# Editing a helical minibinder against a redoxin

The starting design is a 63-residue minibinder with two helices, and its target is a redoxin from an unclassified Candidatus Stahlbacteria. Every structure and outcome here comes from computation, so real binding may differ.

Target sequence: MLFKTIRGYMWRMVIPVFLLLACSNSKEKPKEKGEIKKKSTFIEVADFTLSTLDGDTMALSDFKGKVIILDFWATWCAPCRVEIPGFVELQREYGEMDLQILGVSLDGGRKEGIVEFCERYYVNYPILMDNGEVARKFGVTAIPTTYIIDRDGNFVKKYVGARGKEVFKSDIEELLR

Starting design: DDDDDVFYRFIYARNYLQKKLDEATENGDDKDVEEIRELLEIIEELMADFDEYRYRRRRRRRQ

In silico complex, binder last:
Amino acid sequence: MLFKTIRGYMWRMVIPVFLLLACSNSKEKPKEKGEIKKKSTFIEVADFTLSTLDGDTMALSDFKGKVIILDFWATWCAPCRVEIPGFVELQREYGEMDLQILGVSLDGGRKEGIVEFCERYYVNYPILMDNGEVARKFGVTAIPTTYIIDRDGNFVKKYVGARGKEVFKSDIEELLR
Amino acid sequence: DDDDDVFYRFIYARNYLQKKLDEATENGDDKDVEEIRELLEIIEELMADFDEYRYRRRRRRRQ
């Protein structure tokens, strides 16, 4: 017992001296020197990759350079359904001017129900299927919830609850300039 | 917030029932389909009541 205690104290004294020498030789200079301080954009911090209805994958960062409307929704959500015709119109009107709308579906079950809904509503923008994590990462606690992201990948606005087309149109026209 | 967790519990429960409805529909289990649709209506009503509760709670906080 006492023999182990004495050996333990001597080892603790040696460790601090060794750390001082290691710090002198491999001080953070290589990493700090090689790392330029970068400004992380919202899209870089909040990036995700999800499956589309077609079985492909898309990352949010794939759309950097565009003004993004990111909409969290579900087919069974009545106020979400009210917004969709307006999003379809906006995508048609501004898609060639670098607007990209993305819908993240919180639907469960088989994707056929989502596909059928999108055909009925003439949805003309990508629909991604939430993996149980992305909506929570974005702090979604009610649907619909809509994020507006500018061309540089910066967060602009978050809307909780349904909004008329003109609210989104005003935002995207300002950001598309 | 504990209310945020309740939202996701409703989402998970509804998604589970929708998955079961899809399975029952594919199998032609008409009795199960009807029962699951009734459960979905109840869940959606509870979700709507919960959304209203949260809305009223936020208004009281501002007063």
């Amino acid at each position: 017992m006492l023999f182990k205690t004495i050996r333990g104290y001597m080892w603790r004294m040696v460790i601090p001296v060794f750390l001082l020498l290691a710090c002198s030789n491999s001080k953070e200079k290589p990493k700090e020197k090689g790392e330029i301080k970068k400004k992380s954009t919202f899209i870089e911090v909040a990036d995700f990759t999800l499956s589309t209805l077609d079985g492909d994958t898309m990352a949010l960062s794939d759309f950097k350079g565009k003004v993004i409307i990111l909409d969290f929704w579900a087919t069974w959500c009545a106020p979400c359904r009210v917004e969709i015709p307006g999003f379809v119109e906006l995508q048609r009107e501004y898609g060639e001017m670098d607007l990209q709308i993305l819908g993240v579906s919180l639907d469960g079950g088989r994707k056929e129900g989502i596909v059928e809904f999108c055909e009925r509503y003439y949805v003309n923008y990508p629909i991604l299927m939430d993996n149980g994590e992305v909506a929570r990462k974005f702090g979604v606690t009610a649907i619909p919830t809509t994020y507006i992201i500018d061309r540089d990948g910066n967060f602009v606005k978050k809307y909780v609850g349904a909004r008329g087309k003109e609210v989104f149109k005003s935002d995207i026209e300002e950001l598309l300039r | 917030d504990d209310d945020d967790d309740v939202f996701y519990r409703f989402i998970y429960a509804r998604n589970y029932l929708q998955k079961k409805l899809d399975e029952a529909t594919e199998n032609g289990d008409d009795k199960d389909v009807e029962e699951i649709r009734e459960l979905l209506e109840i869940i959606e009503e509870l979700m709507a009541d919960f959304d209203e509760y949260r809305y009223r709670r936020r208004r009281r906080r501002r007063q």

The binder's first helix makes most of the contact. D4 and F7 lie against the target's T141–I143 loop, Y8 hydrogen-bonds to the backbone of target A135, R136 and V140, and I11 and R14 rest on target W76. Farther along, N15 reaches target G108, and D22 and E26 meet target R110. From the second helix, M47 touches target W76 and R54 bonds to the backbone of target T141.

Each candidate is built on the best design so far, called the template.

## F7W, I11M and D22S

With F7W, I11M and D22S, predicted association is disfavored relative to the template. The edits disturb contacts with the target's T141–I143 loop, W76 and R110 at once, and no reliable pose emerges to show which matters.

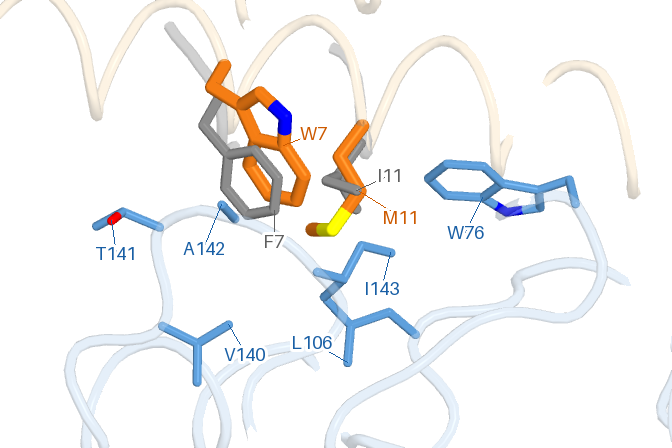
F7W and I11M laid onto the template's pose near target W76 and V140–I143, with old side chains gray, new ones orange and target residues blue. Dashes in these pictures mark polar contacts in a single prediction; the text counts only contacts that most of the models share.

## D4P and F7Y

The D4P and F7Y variant is predicted to bind worse. Both original residues touch target T141, and the candidate's placement is uncertain. Proline may distort the helix, or tyrosine's hydroxyl may lack a partner.

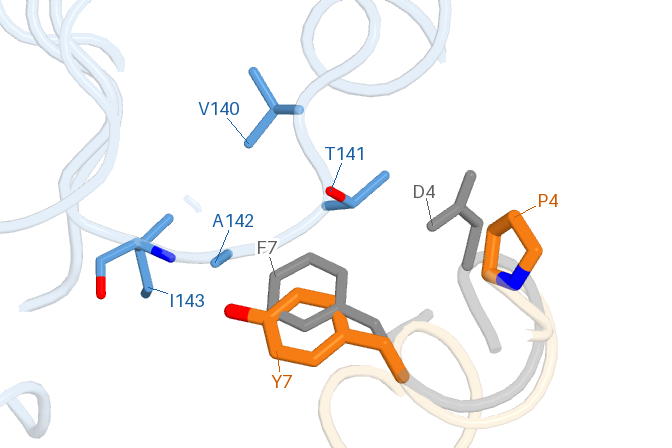
D4P and F7Y laid onto the template's pose beside target V140–I143.

## I11W

Here's what I11W does: it lowers predicted affinity. Isoleucine sits against target W76, whereas tryptophan leaves the binder without a dependable pose. The site probably needs a close fit that this large ring cannot make.

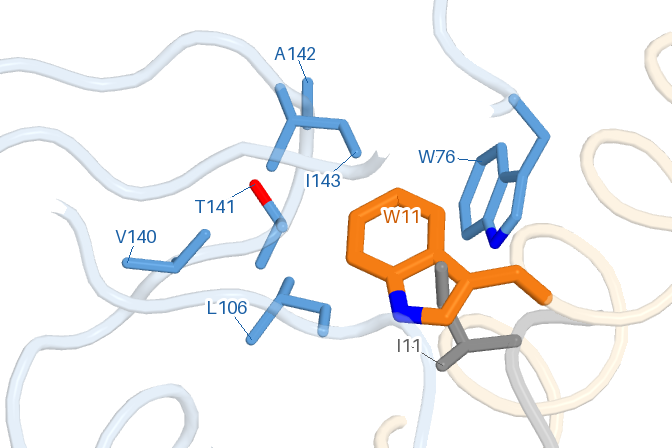
I11W near target W76, L106 and V140–I143.

## Y8V and R14S

For modelled binding, Y8V with R14S is harmful. Valine cannot make tyrosine's hydrogen bonds to the target backbone, and serine offers far less surface to target W76. Either loss could explain why no clear pose results.

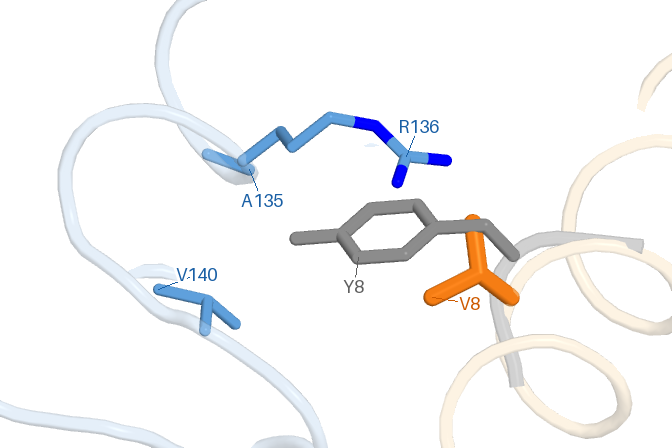
Y8V laid onto the template's pose beside target A135, R136 and V140.

## A48G, D51N and R54M

The binder with A48G, D51N and R54M is predicted to outbind the template, and replaces it. D51 had no steady contact, but N51 touches target I143 and hydrogen-bonds to its backbone, perhaps because an amide can donate a bond where a carboxylate cannot. M54 trades arginine's bond to target T141 for packing, and position 48 stays out of contact.

The pose shifts too, bringing I11 to target L106 and Y55 to target V160 and G161. The gain belongs to the edits as a group.

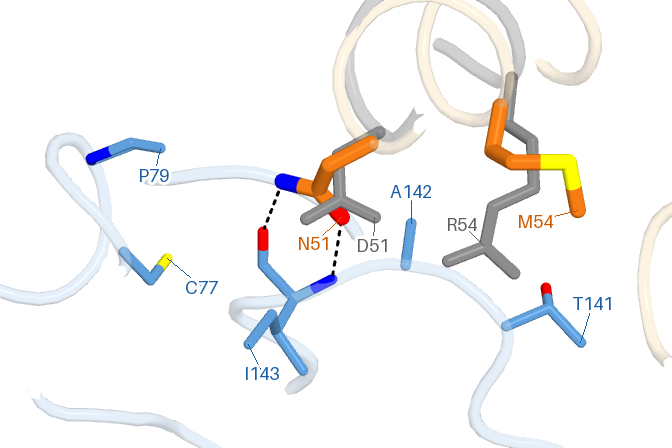
D51N and R54M near target P79 and T141–I143, with the old binder laid onto the new pose.

## M47G and M54K

With M47G and M54K, the prediction favors the template. Glycine gives up the contact with target W76, and lysine only grazes target T141 and A142. The binder shifts and picks up target Y9 and M13, which apparently cannot make up for the methionines.

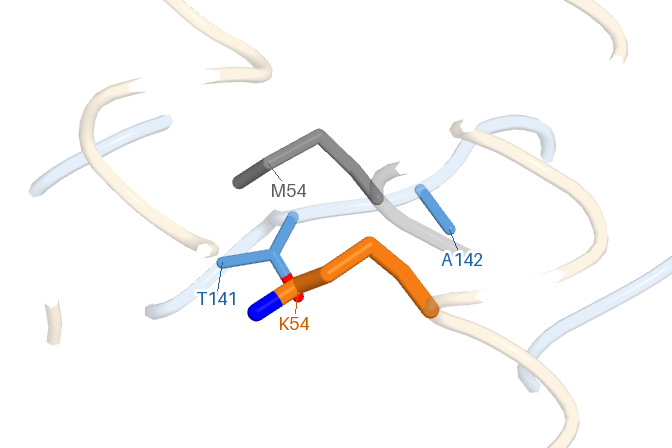
M54K beside target T141 and A142.

## D4N and N51L

The D4N and N51L variant is expected to bind far worse. Leucine's side chain cannot hydrogen-bond to target I143, a plausible reason that no convincing pose appears. However, D4N also alters a contact with target T141.

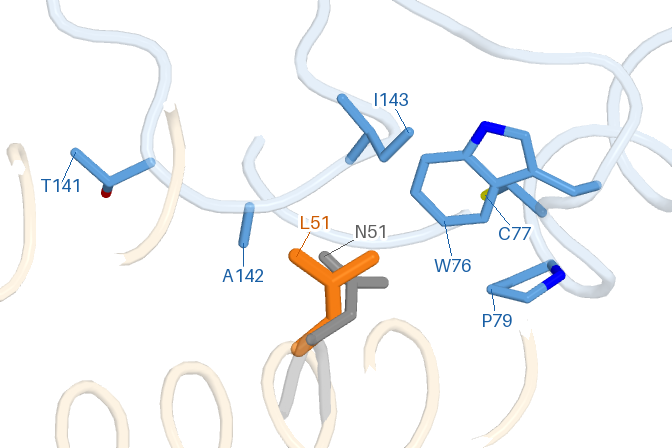
N51L laid onto the template's pose near target W76, P79 and I143.

## Y8G and E35Q

Y8G and E35Q sharply lower predicted affinity, leaving the binder's position unresolved. E35 has no steady target contact, so suspicion falls on Y8G. It removes the side chain lying across target A135, R136 and V140, and glycine is also a poor helix former.

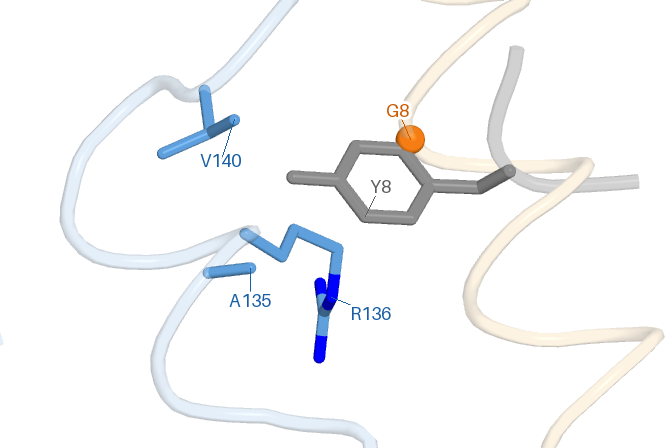
Y8G beside target A135, R136 and V140.

## D2P, F7W and E44Y

For predicted binding, the combination of D2P, F7W and E44Y is harmful. Position 2 remains out of contact. W7 exchanges target L106 for W76 and bonds to the V140 backbone, while Y44 keeps target W76 and adds D107 and R110.

As the pose shifts, though, Y8 loses its backbone bonds to target A135 and R136. The contacts alone do not settle why the trade is unfavorable.

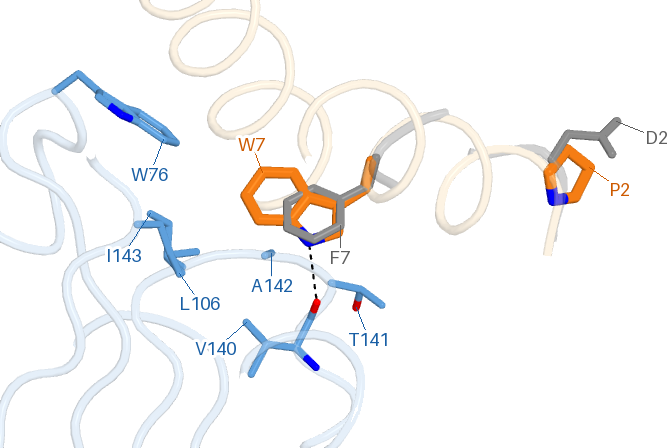
F7W and D2P, with target W76, L106 and V140–I143 drawn and the old binder laid onto the new pose.

## D2G, F10L and K20E

The binder with D2G, F10L and K20E roughly matches the template in predicted binding. None of these positions holds the target before or after, and I11 slips off target L106 at little apparent cost. The template stays.

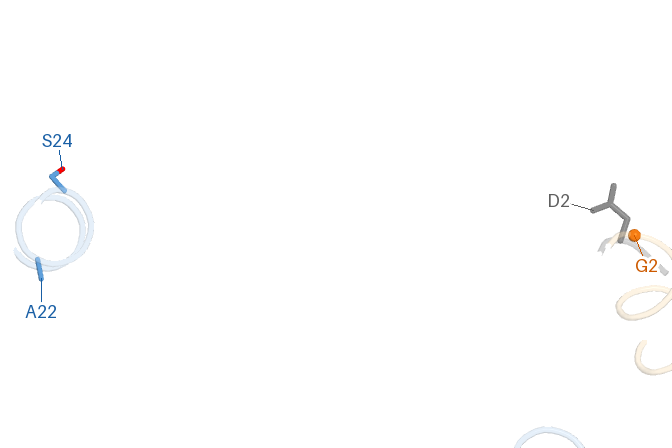
D2G, with target A22 and S24 drawn.

## F7W and Y55L

With F7W and Y55L, predicted association is strongly favored, making this the new template. W7 again reaches target W76 and bonds to the V140 backbone, something phenylalanine's ring cannot do. The smaller L55 keeps target V160 and swaps G161 for A142. In the shifted pose, Q18 meets target R110, and R14 comes close to that same positive charge.

F7W also appeared in the earlier losing candidates, so its value may depend on its companions. Leucine might give it room to settle, but neither edit is tested alone.

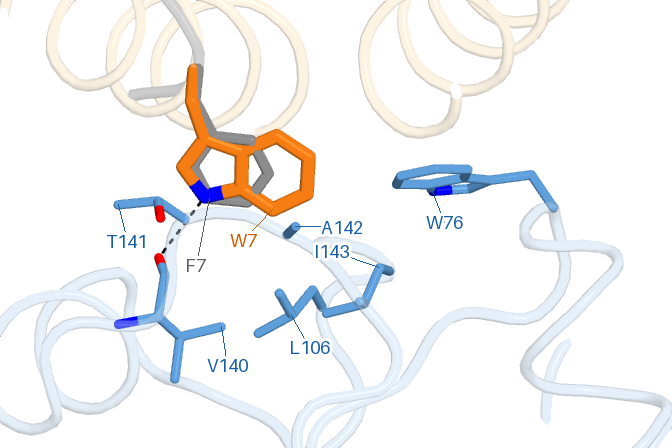
F7W near target W76 and V140–I143, with the old binder laid onto the new pose.

## R14N

The R14N variant is predicted to bind better, and the edit is kept. Arginine bonded to the backbone of target D107 but sat near target R110. Neutral asparagine only brushes target L106–G108, and L55 loses target V160. With contact reduced, relief of charge repulsion is the likeliest explanation.

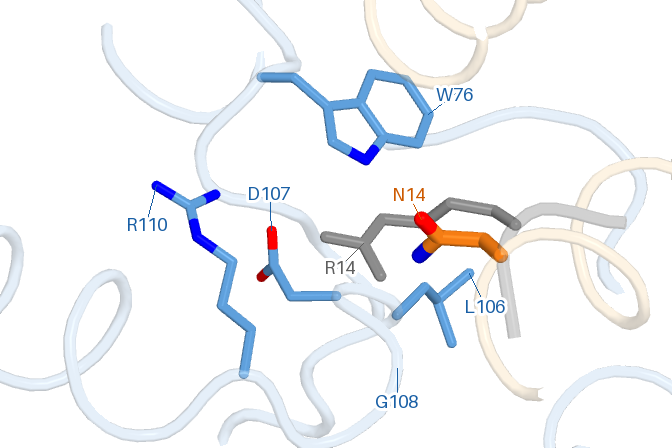
R14N beside target W76, L106–G108 and R110.

## I11V, E44D and L55F

I11V, E44D and L55F together greatly lower modelled affinity, and no trustworthy pose remains. Shorter side chains may fall short of target L106 at position 11 and of the salt bridge to target R110 at position 44. Phenylalanine may also crowd target A142.

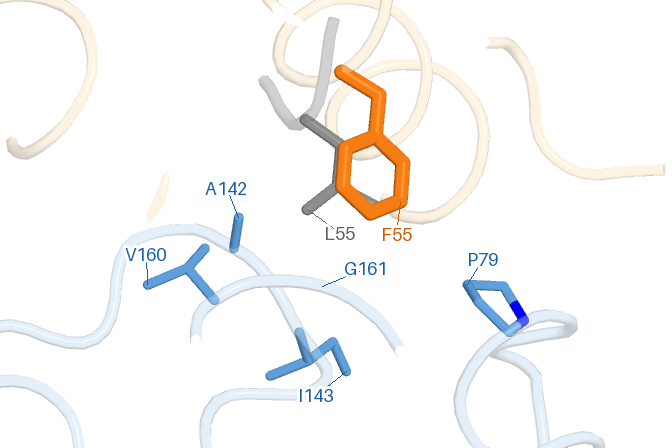
L55F laid onto the template's pose near target A142, V160 and G161.

## K20R

For predicted binding, K20R is essentially inconsequential. The charge is conserved and neither residue steadily touches the target, so the template is unchanged.

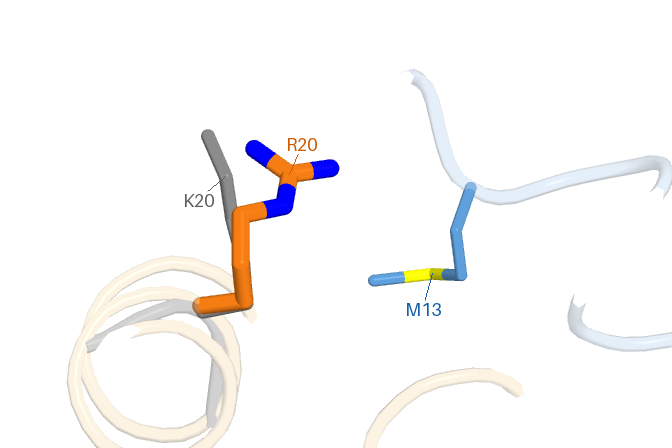
K20R with target M13 drawn and the old binder laid onto the new pose.

## A13L, N15R and R62E

The binder with A13L, N15R and R62E is expected to outbind the template, and the edits carry forward. N15 only skimmed target G108, N131 and G132. The longer R15 lies against them and hydrogen-bonds to the backbone of target D130 and N131, while a shift returns L55 to target V160.

Positions 13 and 62 make no steady contact, so N15R is the likely contributor, though it is not isolated.

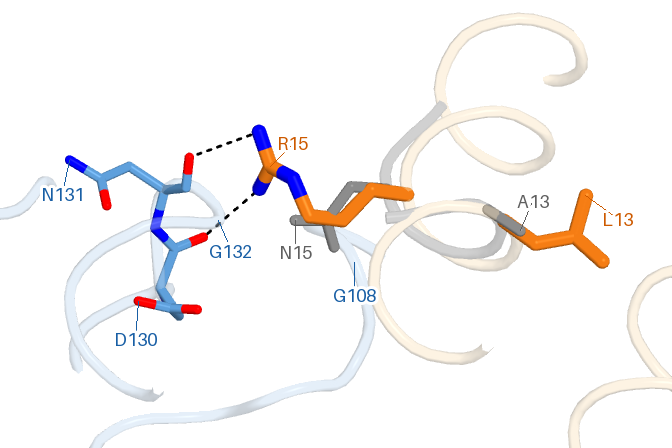
N15R and A13L, with target G108 and D130–G132 drawn.

## D4G, Y8E and Q18E

With D4G, Y8E and Q18E, predicted association is strongly disfavored, and the pose is undetermined. Glutamate lacks the ring that meets target R136 and T141 and the hydroxyl that can bond to V140. The other edits alter contacts with target T141, G108 and R110, so the cause may be shared.

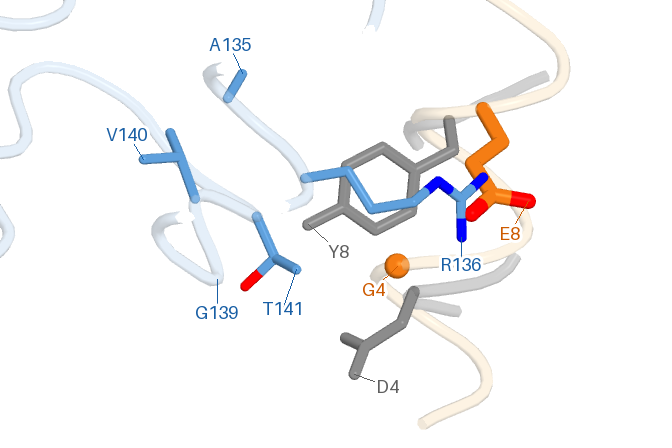
Y8E and D4G laid onto the template's pose near target R136, V140 and T141.

## W7L, Y8D and L55F

The W7L, Y8D and L55F variant is predicted to bind far worse. It strips out the aromatic side chains that engage target V140 and adds bulk beside target A142 and V160. Without a credible pose, these effects cannot be separated.

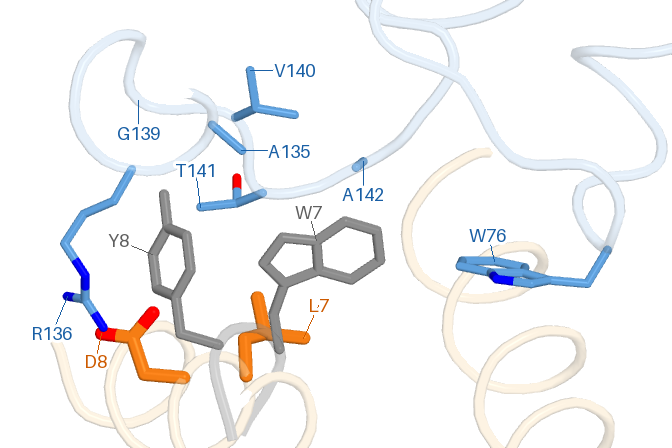
W7L and Y8D laid onto the template's pose near target W76, R136 and V140–A142.

## The resulting design

The best design overall carries F7W, A13L, R14N, N15R, A48G, D51N, R54M, Y55L and R62E. It is predicted to bind far better than the start, with a confidently modelled interface.

Final design: DDDDDVWYRFIYLNRYLQKKLDEATENGDDKDVEEIRELLEIIEELMGDFNEYMLRRRRRREQ

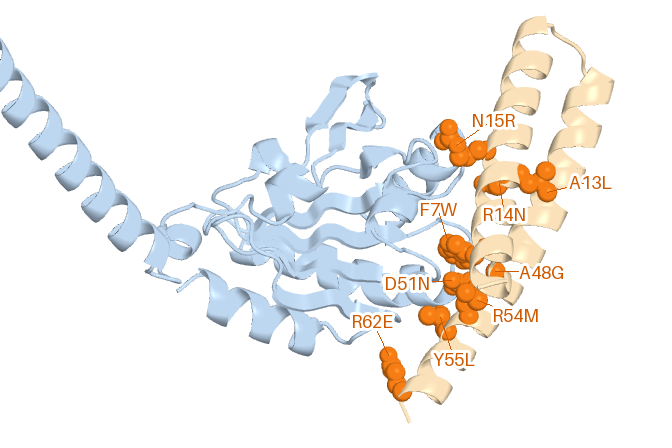
The final complex, with the target pale blue, the binder pale orange and side chains that differ from the start as orange spheres.

## What this target wants

The predictions favor side chains that both cover the target's loops and hydrogen-bond to their backbone. Binder W7 and Y8 do this at target V140, N51 at target I143, and the long R15 around target D130 and N131. Medium-sized nonpolar residues complete the surface: I11 on target L106, M47 on W76, M54 on T141, and L55 on A142 and V160.

Near target R110, the predictions favor neutral asparagine over arginine at binder position 14, with E44 supplying a salt bridge. Binder positions 2, 10 and 20 appear tolerant.

They disfavor tryptophan at position 11. Every candidate that replaces Y8, changes D4, removes N51 or puts phenylalanine at 55 also does worse, although those edits always come with others.